# Sequence edits and predicted binding of a nanobody against a PRORP-domain repeat protein

The target was the pentacotripeptide-repeat region of a PRORP domain-containing protein from *Salix viminalis*. Proteins of this family are built from repeated pairs of helices.

Target sequence: MKTRGCKPDVFSYNILINGYCKAKRIDEAKQLLNEMIHQGLTPNNVSYNTLIHGLCQLGYLREAHNLFKNMHTNGNLPNTYTYSILLDGLCKQGYLGKAFGLFRTMQSTYSKPNLVMYNILIDALCKSGNLRDARKLFSELFVKGLRPNAQIYTTIINGFVKKDC

The binder was a nanobody, numbered sequentially along the chain shown.

Starting nanobody: QVQLQESGGGLVQPGGSLRLSCAASGSISKDNIMGWYRQTPGNQRELVATITYKGVANYADSLKGRFTISRENAENTVYLQMNSLKPEDTAIYYCKYLVFDEEVWLADYWGQGTQVTVSS

Predicted starting complex, target first:
Amino acid sequence: MKTRGCKPDVFSYNILINGYCKAKRIDEAKQLLNEMIHQGLTPNNVSYNTLIHGLCQLGYLREAHNLFKNMHTNGNLPNTYTYSILLDGLCKQGYLGKAFGLFRTMQSTYSKPNLVMYNILIDALCKSGNLRDARKLFSELFVKGLRPNAQIYTTIINGFVKKDC
Amino acid sequence: QVQLQESGGGLVQPGGSLRLSCAASGSISKDNIMGWYRQTPGNQRELVATITYKGVANYADSLKGRFTISRENAENTVYLQMNSLKPEDTAIYYCKYLVFDEEVWLADYWGQGTQVTVSS
């Protein structure tokens, strides 16, 4: 990275950020994002999403939220993958209220259905024992013109088998 | 709590121009994102443009070059300059205020909309 005759581009930084995240070396991954900016490069959606995903996997949700905010305020529009990793991180840590708030705001902005996001939320509701709310969200798919895939059916079946409701 | 007041809509002939404005009032943050969306009958709202507090603009691909978003942070106001208007630009234009929130992570506020009609 520090070789004077060959300067890394955004793509090279993104590969290194991902590598450090997979090695659970999140502080080094964060430093690489900052180094990229200091070198005059502009992080892209892959840069932010890779680091946000690593932070979520390790449970650093406040830092993930700060990067999500920075992504927005720097003009890098979050995509459906960004929302999916944030929703999953929030749900895994038990923050269902935050996850739903984020989901509803995303829906008002894009209005695009996403089965992955529905599965994340339905799974979290089932695991928390909120089976009535899981049914309501499952039913919402049909109102939105979506068809559940095999993953969503598996999630519902597993949730209702484990929790009598 | 944020209230949005849109103005500047109306009737215009093809090729004409309009300037929409949206003033935000209430609890204004310095990390907000403001933008414009439009809706034609029978369709979902679609993005027109957004602008960050720092002035970074994003546009829908189909509208590049004809529309310009800008903002005045001292007045908490966002503007949409619409040039070379076509009948297909006829829609209700909505202002949106997007802010980061500790409780729900992301919150939005919408204006009531202002009608833009481009006659043939």
């Amino acid at each position: 990275m520090k070789t004077r005759g060959c300067k890394p581009d955004v793509f090279s930084y993104n590969i290194l950020i991902n590598g450090y995240c997979k090695a659970k070396r999140i502080d080094e991954a964060k430093q690489l994002l900052n180094e990229m900016i200091h070198q005059g490069l502009t992080p892209n959606n892959v840069s932010y999403n890779t680091l946000i995903h690593g932070l979520c996997q390790l449970g650093y949700l406040r830092e993930a939220h700060n990067l999500f905010k920075n992504m927005h305020t720097n003009g890098n529009l979050p995509n459906t993958y960004t929302y999916s990793i944030l929703l999953d991180g929030l749900c895994k840590q038990g923050y269902l209220g935050k996850a739903f708030g984020l989901f509803r705001t995303m829906q008002s902005t894009y209005s695009k259905p996403n089965l992955v996001m529905y599965n994340i939320l339905i799974d979290a509701l089932c695991k928390s024992g909120n089976l009535r709310d899981a049914r309501k969200l499952f039913s919402e798919l049909f109102v939105k013109g979506l068809r559940p895939n095999a993953q969503i059916y598996t999630t519902i079946i597993n949730g209702f088998v484990k929790k009598d409701c | 709590q944020v209230q949005l007041q849109e103005s500047g809509g109306g009737l215009v002939q093809p090729g004409g121009s309009l300037r929409l404005s949206c003033a935000a009032s209430g609890s204004i943050s310095k990390d907000n994102i403001m933008g414009w969306y439009r809706q034609t009958p029978g369709n979902q709202r679609e993005l027109v443009a957004t602008i960050t507090y720092k002035g970074v603009a994003n546009y829908a691909d189909s509208l590049k070059g004809r529309f310009t978003i800008s903002r005045e942070n001292a007045e908490n106001t966002v503007y949409l300059q619409m040039n070379s208007l076509k009948p297909e630009d006829t829609a209700i234009y909505y202002c949106k205020y997007l802010v980061f929130d500790e409780e729900v992570w992301l919150a939005d506020y919408w204006g009531q909309g202002t009608q833009v009609t481009v006659s043939s």

Complexes and binding outcomes alike were computed, by predicting structures and scoring their interfaces, and not measured. Each design was compared with the best one so far, called the parent.

In its predicted complex, the starting nanobody lay mainly across helical residues of the target. Its long CDR3 supplied most of the contacts. W105 was packed among the target's L61, H65, L86, L90 and K98, while L106 sat against F68, L102 and T105. F100 covered F68, K69 and H72. At the ends of the loop, K96 hydrogen-bonded to T109, and D108 both packed on T105 and hydrogen-bonded to S108. The other two loops reached a neighbouring stretch: D31 in CDR1 formed a salt bridge with K69, I33 met H72, and in CDR2 T52 met T73 and N58 met L77.

## 1. N58→M

The first design replaced N58, a polar CDR2 residue resting on the target's L77, with methionine. Binding was predicted to be essentially unchanged, and the parent was kept.

M58 still packed on L77 and added G75. Elsewhere, the binder's Y37 came to rest on T109, and the side chain of Q44 hydrogen-bonded to the backbone of S111. Methionine's greater apolar surface suits a leucine, but these extra contacts brought no predicted gain, and the contacts alone do not say why.

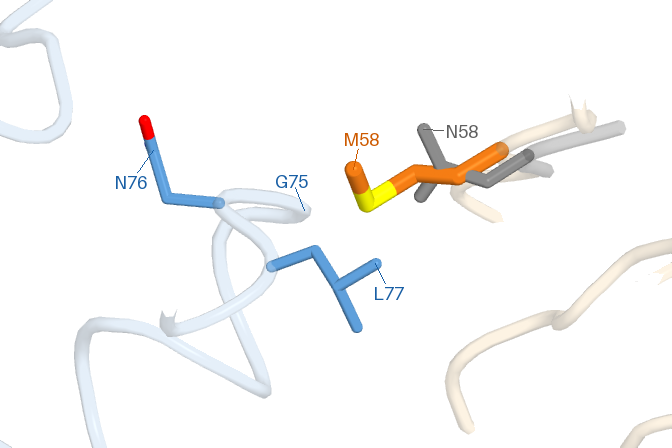
Close-up of N58→M, with the old side chain in gray, the new one in orange and the target's G75, N76 and L77 in blue. Dashes in these pictures mark polar contacts in a single prediction; only those that persist from model to model count as bonds in the text.

## 2. E103→W

Here the CDR3 residue E103, an acid lying close to the target's K98, became tryptophan. The edit was predicted to destabilize the complex severely, so it was not carried forward.

In the parent, E103 made only slight contact with K98. W103 could not be placed reliably, so no new contacts can be credited to it. A likely reason is the loss of a negative charge beside a lysine, which a large neutral ring does not replace.

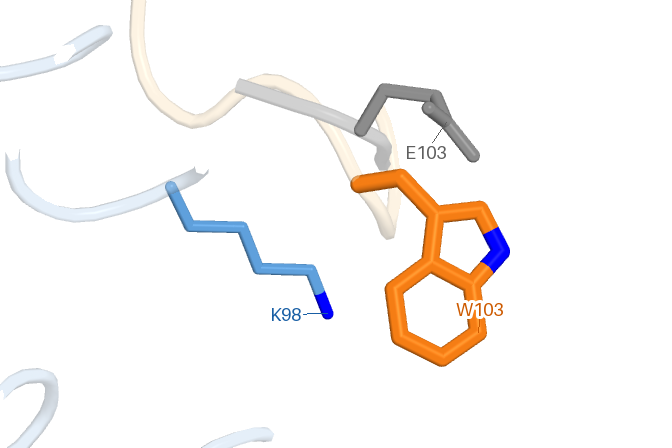
Close-up of E103→W, with the target's K98.

## 3. E103→Y and V104→D

This design changed two neighbours in CDR3: E103 to tyrosine and V104 to aspartate. Together they were predicted to impair binding badly, and the parent stood.

E103 had lightly touched the target's K98, and V104 had lain loosely near K98, G101 and L102. Neither replacement had a dependable position in the model. The pair moved the acid along by one residue, which apparently did not substitute for having it at 103. The result cannot be divided between the two edits.

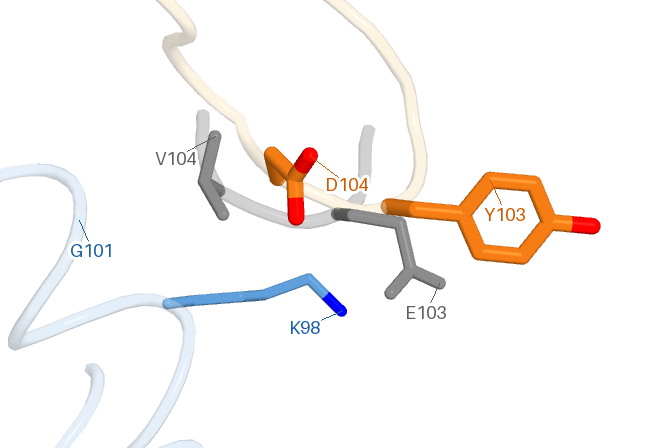
Close-up of V104→D and E103→Y, with the target's K98 and G101.

## 4. N58→V and W105→F

The next design combined N58→V in CDR2 with W105→F in the middle of CDR3. It was predicted to improve binding, and both edits passed into the new parent.

V58 packed on the target's G75 as well as L77. F105 kept the backbone hydrogen bond to H65 and the packing on H65, L86, L90 and K98. It gave up L61 but gained F68 and L102. Y37 also packed on T109, the backbone of E102 hydrogen-bonded to K98, and W110 hydrogen-bonded to S108. The smaller phenylalanine ring may suit this largely apolar pocket better than tryptophan did, though neither edit was tested alone.

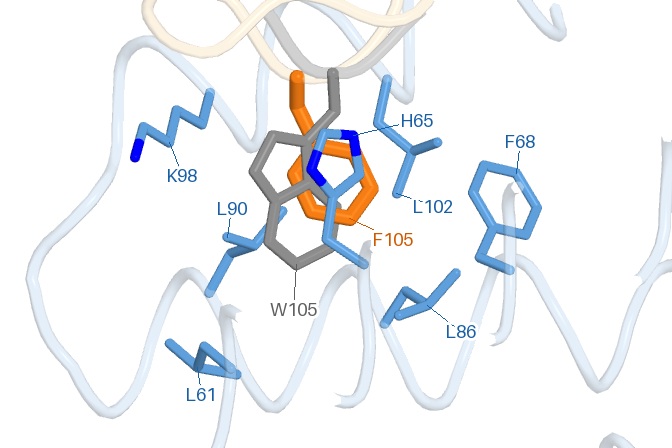
Close-up of W105→F, with the target's L61, H65, F68, L86, L90, K98 and L102.

## 5. V104→I and A107→L

Two small aliphatic CDR3 residues were enlarged here, V104 to isoleucine and A107 to leucine. The design was predicted to bind about as well as the parent, which was retained.

I104 lay near the target's K98, G101 and L102, where V104 had been near K98 alone, but the contact remained loose. L107, like A107 before it, only grazed T105. Added apolar bulk that finds no firm packing would be expected to change little, which fits this result.

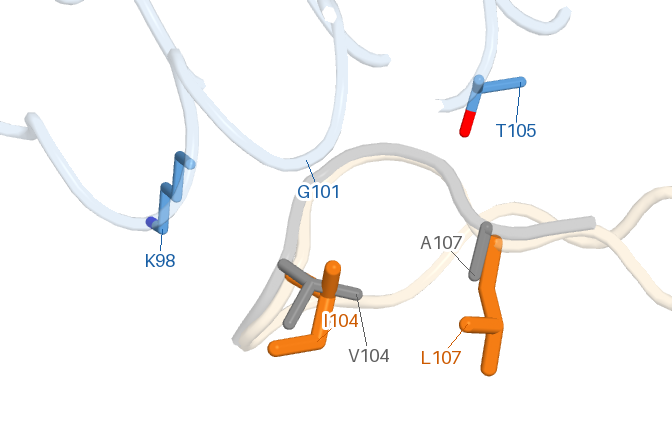
Close-up of V104→I and A107→L, with the target's K98, G101 and T105.

## 6. F100→M and L106→K

This design altered two CDR3 residues that both met the target's F68: F100 became methionine and L106 became lysine. The complex was predicted to be strongly destabilized, and neither edit was kept.

In the parent, F100 packed on F68, K69 and H72, while L106 packed on F68, L102 and T105 and made a backbone hydrogen bond to T105. Neither new side chain was positioned with any certainty. A charged lysine probably fits poorly against F68 and L102, but the loss of the aromatic ring at 100 may have contributed as much.

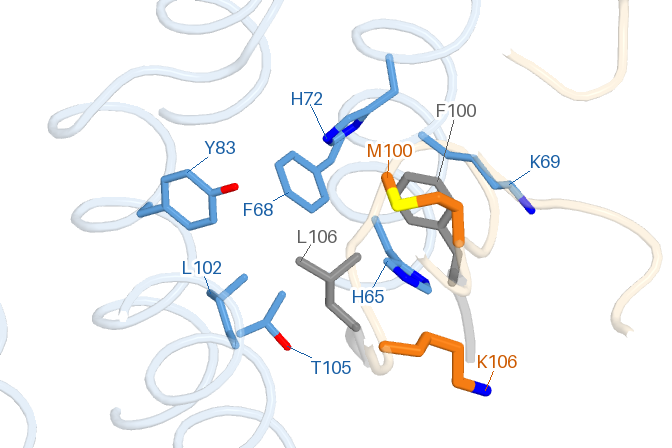
Close-up of F100→M and L106→K, the variant laid onto the earlier design's pose, with the target's H65, F68, K69, H72, Y83, L102 and T105.

## 7. D101→Y

A single edit turned D101, a short acid in CDR3 near the target's H65, into tyrosine. It was predicted to diminish binding greatly, and the parent remained in place.

D101 had made only marginal contact with H65, so little direct packing was at stake. Y101 had no trustworthy placement. Tyrosine is both larger and uncharged, and either difference could be the cause. The contacts do not separate them.

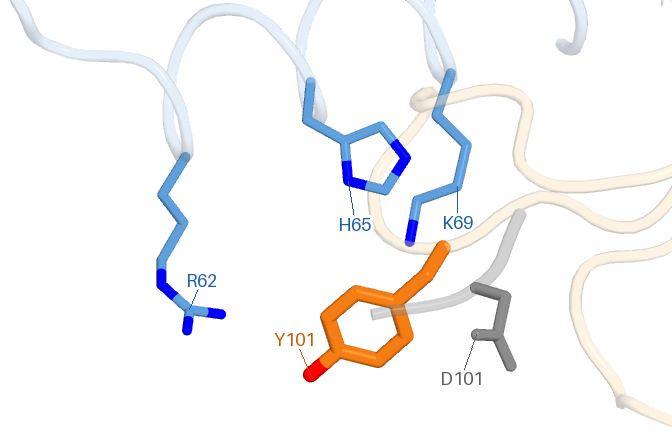
Close-up of D101→Y, the variant laid onto the earlier design's pose, with the target's R62, H65 and K69.

## 8. F100→I and D108→P

F100 was changed to isoleucine, and D108, near the end of CDR3, to proline. The two edits together were predicted to impair binding severely, and the parent was left unchanged.

F100 had packed on the target's F68, K69 and H72, and D108 had packed on T105 and hydrogen-bonded to S108. The model gave no reliable location for either replacement. Isoleucine is apolar but lacks an aromatic ring, and proline lacks aspartate's charge and polar side chain. Either loss may matter, and this design does not apportion them.

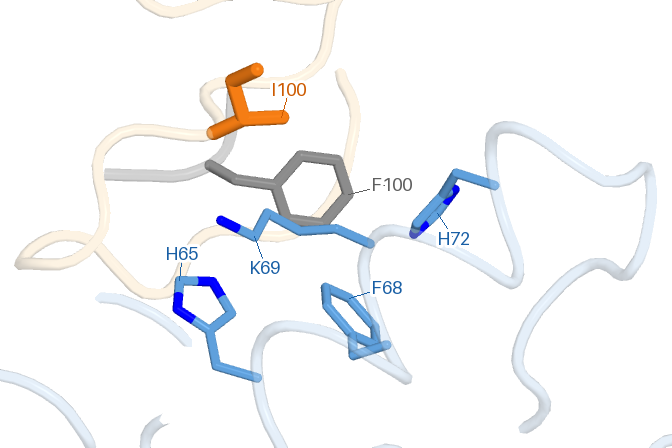
Close-up of F100→I, with the target's H65, F68, K69 and H72.

## 9. V104→Y and D108→Y

In this design both V104 and D108 became tyrosine. A large loss of binding was predicted, and neither tyrosine was adopted.

V104 had touched the target's K98 only lightly, whereas D108 held T105 and S108 by packing and a hydrogen bond respectively. Neither tyrosine settled into a dependable position. At 108, a bulky neutral ring is probably a poor stand-in for a small acid, but the large increase in size at 104 could also have done harm.

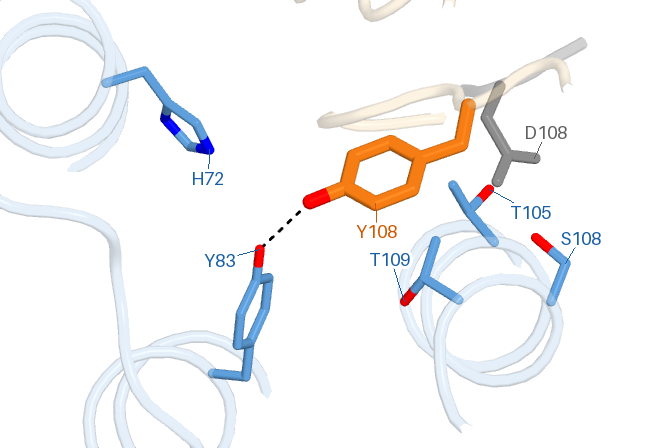
Close-up of D108→Y, with the target's H72, Y83, T105, S108 and T109.

## 10. L106→V

L106, packed on the target's F68, L102 and T105, was shortened to valine. The edit was predicted to stabilize the complex, and V106 entered the parent.

V106 kept all three packing contacts but no longer showed the backbone hydrogen bond to T105. Elsewhere, the binder's L98 now packed on H72. The smaller apolar side chain may simply fit this spot better. The contacts, with one lost and one gained, do not fully account for the improvement.

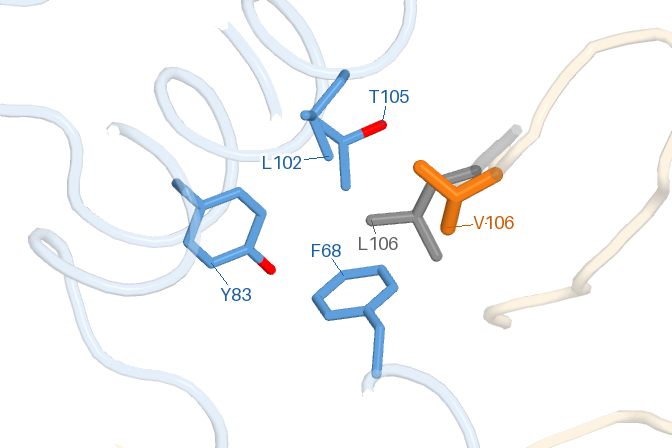
Close-up of L106→V, with the target's F68, Y83, L102 and T105.

## 11. T52→S and D101→E

This design paired two conservative edits: T52→S in CDR2 and D101→E in CDR3. It was predicted to boost binding, and both edits were carried forward.

S52 still packed on the target's T73, and its side chain now also hydrogen-bonded to the T73 backbone. E101 remained only lightly in touch with H65, as D101 had been, and I33 extended its packing from H72 to T73. The new hydrogen bond is a plausible source of the gain, but the glutamate may have helped too, since the edits were made together.

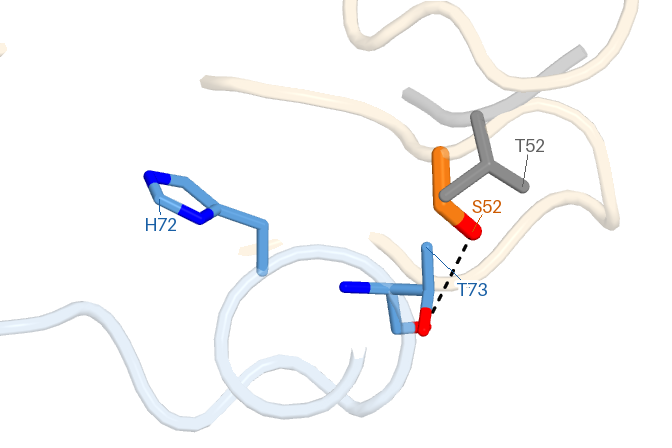
Close-up of T52→S, with the target's H72 and T73.

## 12. L98→I and D108→E

L98 was exchanged for its isomer isoleucine, and D108 for the longer acid glutamate. Despite the mild chemistry, the complex was predicted to be heavily destabilized, and the parent was not replaced.

L98 had packed on the target's H72, and D108 had contacted T105 and S108. Neither new residue could be located with assurance. Glutamate preserves the charge of aspartate, so its extra length is one possible problem at 108. The change of shape at 98 remains another.

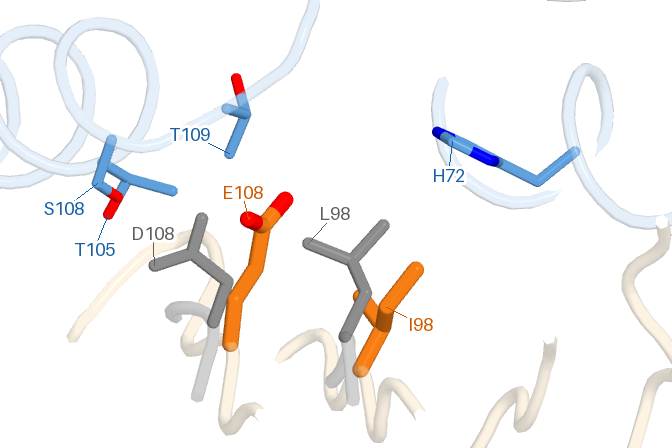
Close-up of D108→E and L98→I, with the target's H72, T105, S108 and T109.

## 13. F100→M and E102→M

Two CDR3 residues, F100 and E102, were both changed to methionine. Binding was predicted to fall sharply, and the parent was kept.

F100 had packed on the target's F68, K69 and H72, while E102 contributed a hydrogen bond from its backbone to K98. Neither methionine was placed convincingly. Methionine is apolar but not aromatic, which may explain a loss at 100, though the edit at 102 cannot be excluded.

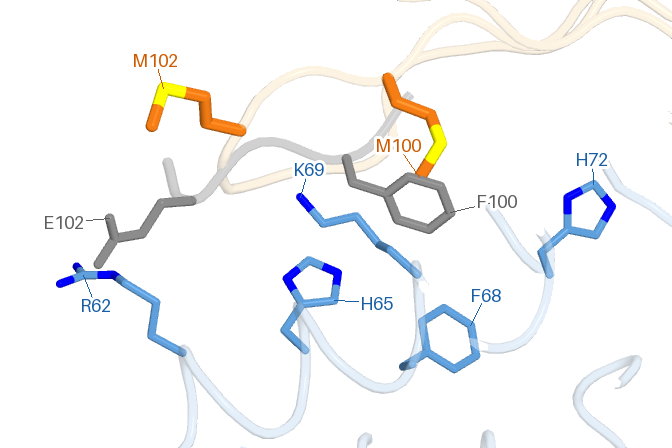
Close-up of F100→M and E102→M, with the target's R62, H65, F68, K69 and H72.

## 14. F100→N and E103→Y

Here F100 became asparagine and E103 became tyrosine. The pair was predicted to destabilize the complex markedly, so the parent carried on unaltered.

F100's packing on the target's F68, K69 and H72 was replaced by nothing the model could show reliably, and the same was true of E103's slight contact with K98. Asparagine is small and polar, a probable mismatch for F68, while tyrosine removed the acid near K98. Both changes may have contributed.

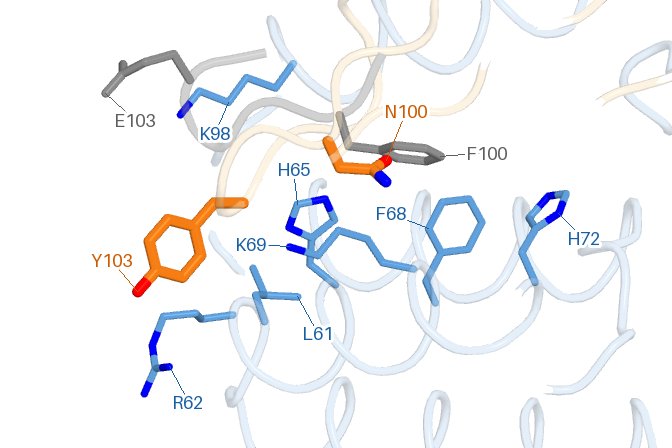
Close-up of F100→N and E103→Y, with the target's L61, R62, H65, F68, K69, H72 and K98.

## 15. V56→I and F105→H

This design enlarged V56 in CDR2 to isoleucine and changed F105 in CDR3 to histidine. It was predicted to impair binding severely, and neither edit was retained.

V56 had only brushed the target's T73, N74 and G75. F105 was far more engaged, packing on H65, F68, L86, L90, K98 and L102 with a backbone hydrogen bond to H65. Neither replacement had a settled position. Histidine is more polar than phenylalanine and so probably less at home among these leucines, although V56→I was not tested separately.

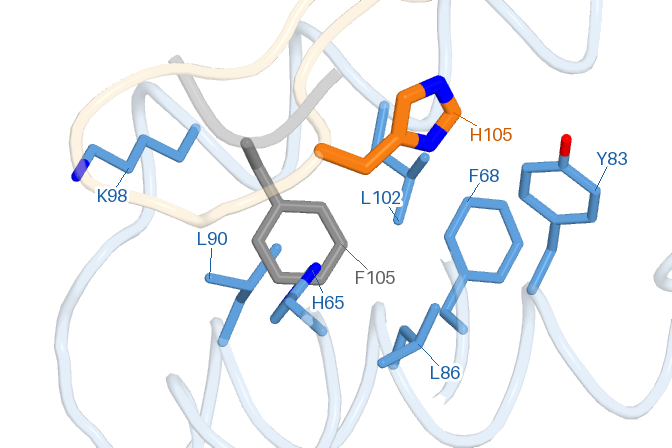
Close-up of F105→H, with the target's H65, F68, Y83, L86, L90, K98 and L102.

## 16. V99→S and E102→W

V99, which had no steady contact with the target, became serine, and E102 became tryptophan. The design was predicted to improve binding, and both edits joined the parent.

E102 had offered only its backbone hydrogen bond to the target's K98. W102 kept that bond and packed on L61, R62, H65, Y95 and K98. The backbone of F100 also gained a hydrogen bond to H65, while R45 and W110 lost theirs to S108. The broad aromatic surface of tryptophan probably accounts for much of the gain. S99 still touched nothing steadily, but its share was not isolated.

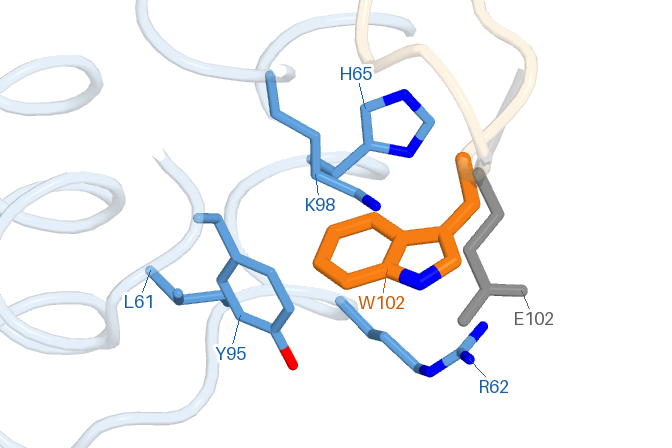
Close-up of E102→W, with the target's L61, R62, H65, Y95 and K98.

## 17. I33→N and E103→Q

I33 in CDR1 was changed to asparagine, and E103 in CDR3 to glutamine. Together they were predicted to diminish binding strongly, and the parent held.

I33 had packed on the target's H72 and T73, and the backbone of E103 had hydrogen-bonded to K98. Neither new residue was confidently positioned. Glutamine is close to glutamate in size but uncharged, so the missing charge near K98 is a reasonable suspect. The loss of apolar surface at 33 is another.

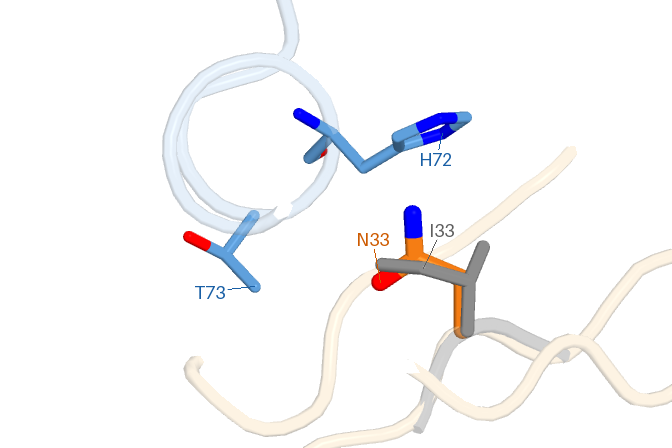
Close-up of I33→N, the variant laid onto the earlier design's pose, with the target's H72 and T73.

## 18. S52→P and V104→S

S52 in CDR2 became proline, and V104 in CDR3 became serine. Predicted binding was about the same as the parent's, which was therefore not replaced.

P52 still packed on the target's T73 but lost the side-chain hydrogen bond to its backbone, and I33 no longer packed on T73. In partial exchange, V56 formed a backbone-to-backbone hydrogen bond with T73 and packed on G75. S104 touched K98 as lightly as V104 had. These gains and losses may have offset one another.

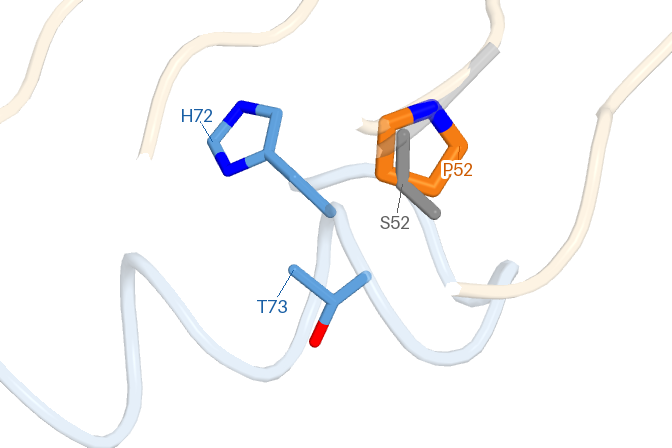
Close-up of S52→P, with the target's H72 and T73.

## The final design

The best design was the parent formed by V99→S and E102→W. Relative to the starting nanobody it also carried T52→S, N58→V, D101→E, W105→F and L106→V, and it was predicted to bind far better.

Final nanobody: QVQLQESGGGLVQPGGSLRLSCAASGSISKDNIMGWYRQTPGNQRELVATISYKGVAVYADSLKGRFTISRENAENTVYLQMNSLKPEDTAIYYCKYLSFEWEVFVADYWGQGTQVTVSS

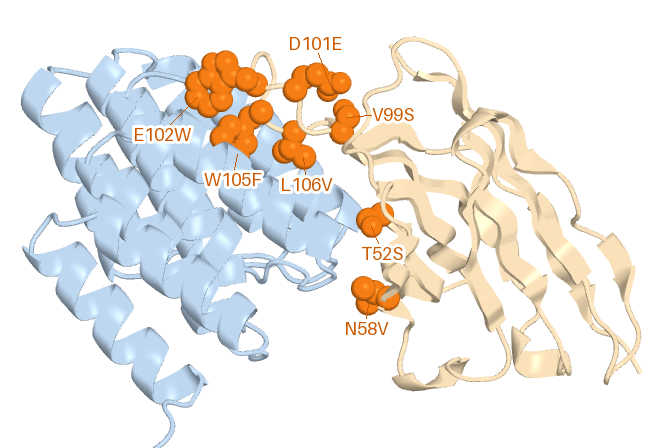
The whole final complex, with the target in pale blue, the binder in pale orange, and the side chains that differ from the start shown as orange spheres.

## What this target wants from a binder

The predictions favor a CDR3 that presents aromatic and compact apolar side chains to the target's helices. Position 105 sits among H65, F68, L86, L90, K98 and L102. Phenylalanine there was part of an improved design, while histidine was part of a failed one. Position 106 favors a modest apolar residue against F68, L102 and T105: valine alone improved on leucine, and lysine appeared only in a failure. At 102, tryptophan came with broad new packing around L61, R62, H65, Y95 and K98.

Phenylalanine at 100 is best kept against F68, K69 and H72. Methionine, isoleucine and asparagine all accompanied large losses, though never as the only edit.

Acids matter near the target's basic residues. E103, beside K98, is best retained: tryptophan failed there alone, and tyrosine and glutamine failed in combinations. At 101, tyrosine alone was harmful, whereas glutamate was accepted in an improved pair. D108, which meets T105 and S108, is also best left alone, since proline, tyrosine and even glutamate appeared only in failed pairs. D31, with its salt bridge to K69, was never varied.

The CDR1 and CDR2 contacts look supportive. I33 offers apolar packing to H72 and T73, and its one polar replacement belonged to a failed pair. A small residue at 52 suits T73, but the serine hydrogen bond does not seem essential. At 58, valine entered with an improved pair, while methionine alone changed nothing. Position 104 tolerated isoleucine and serine, but aspartate and tyrosine occurred only in failures.

The main things to avoid are therefore bulky neutral replacements for the CDR3 acids, polar or charged side chains in the apolar pocket, and the loss of the aromatic ring at 100. Where edits were made together, these remain cautious inferences from computed models.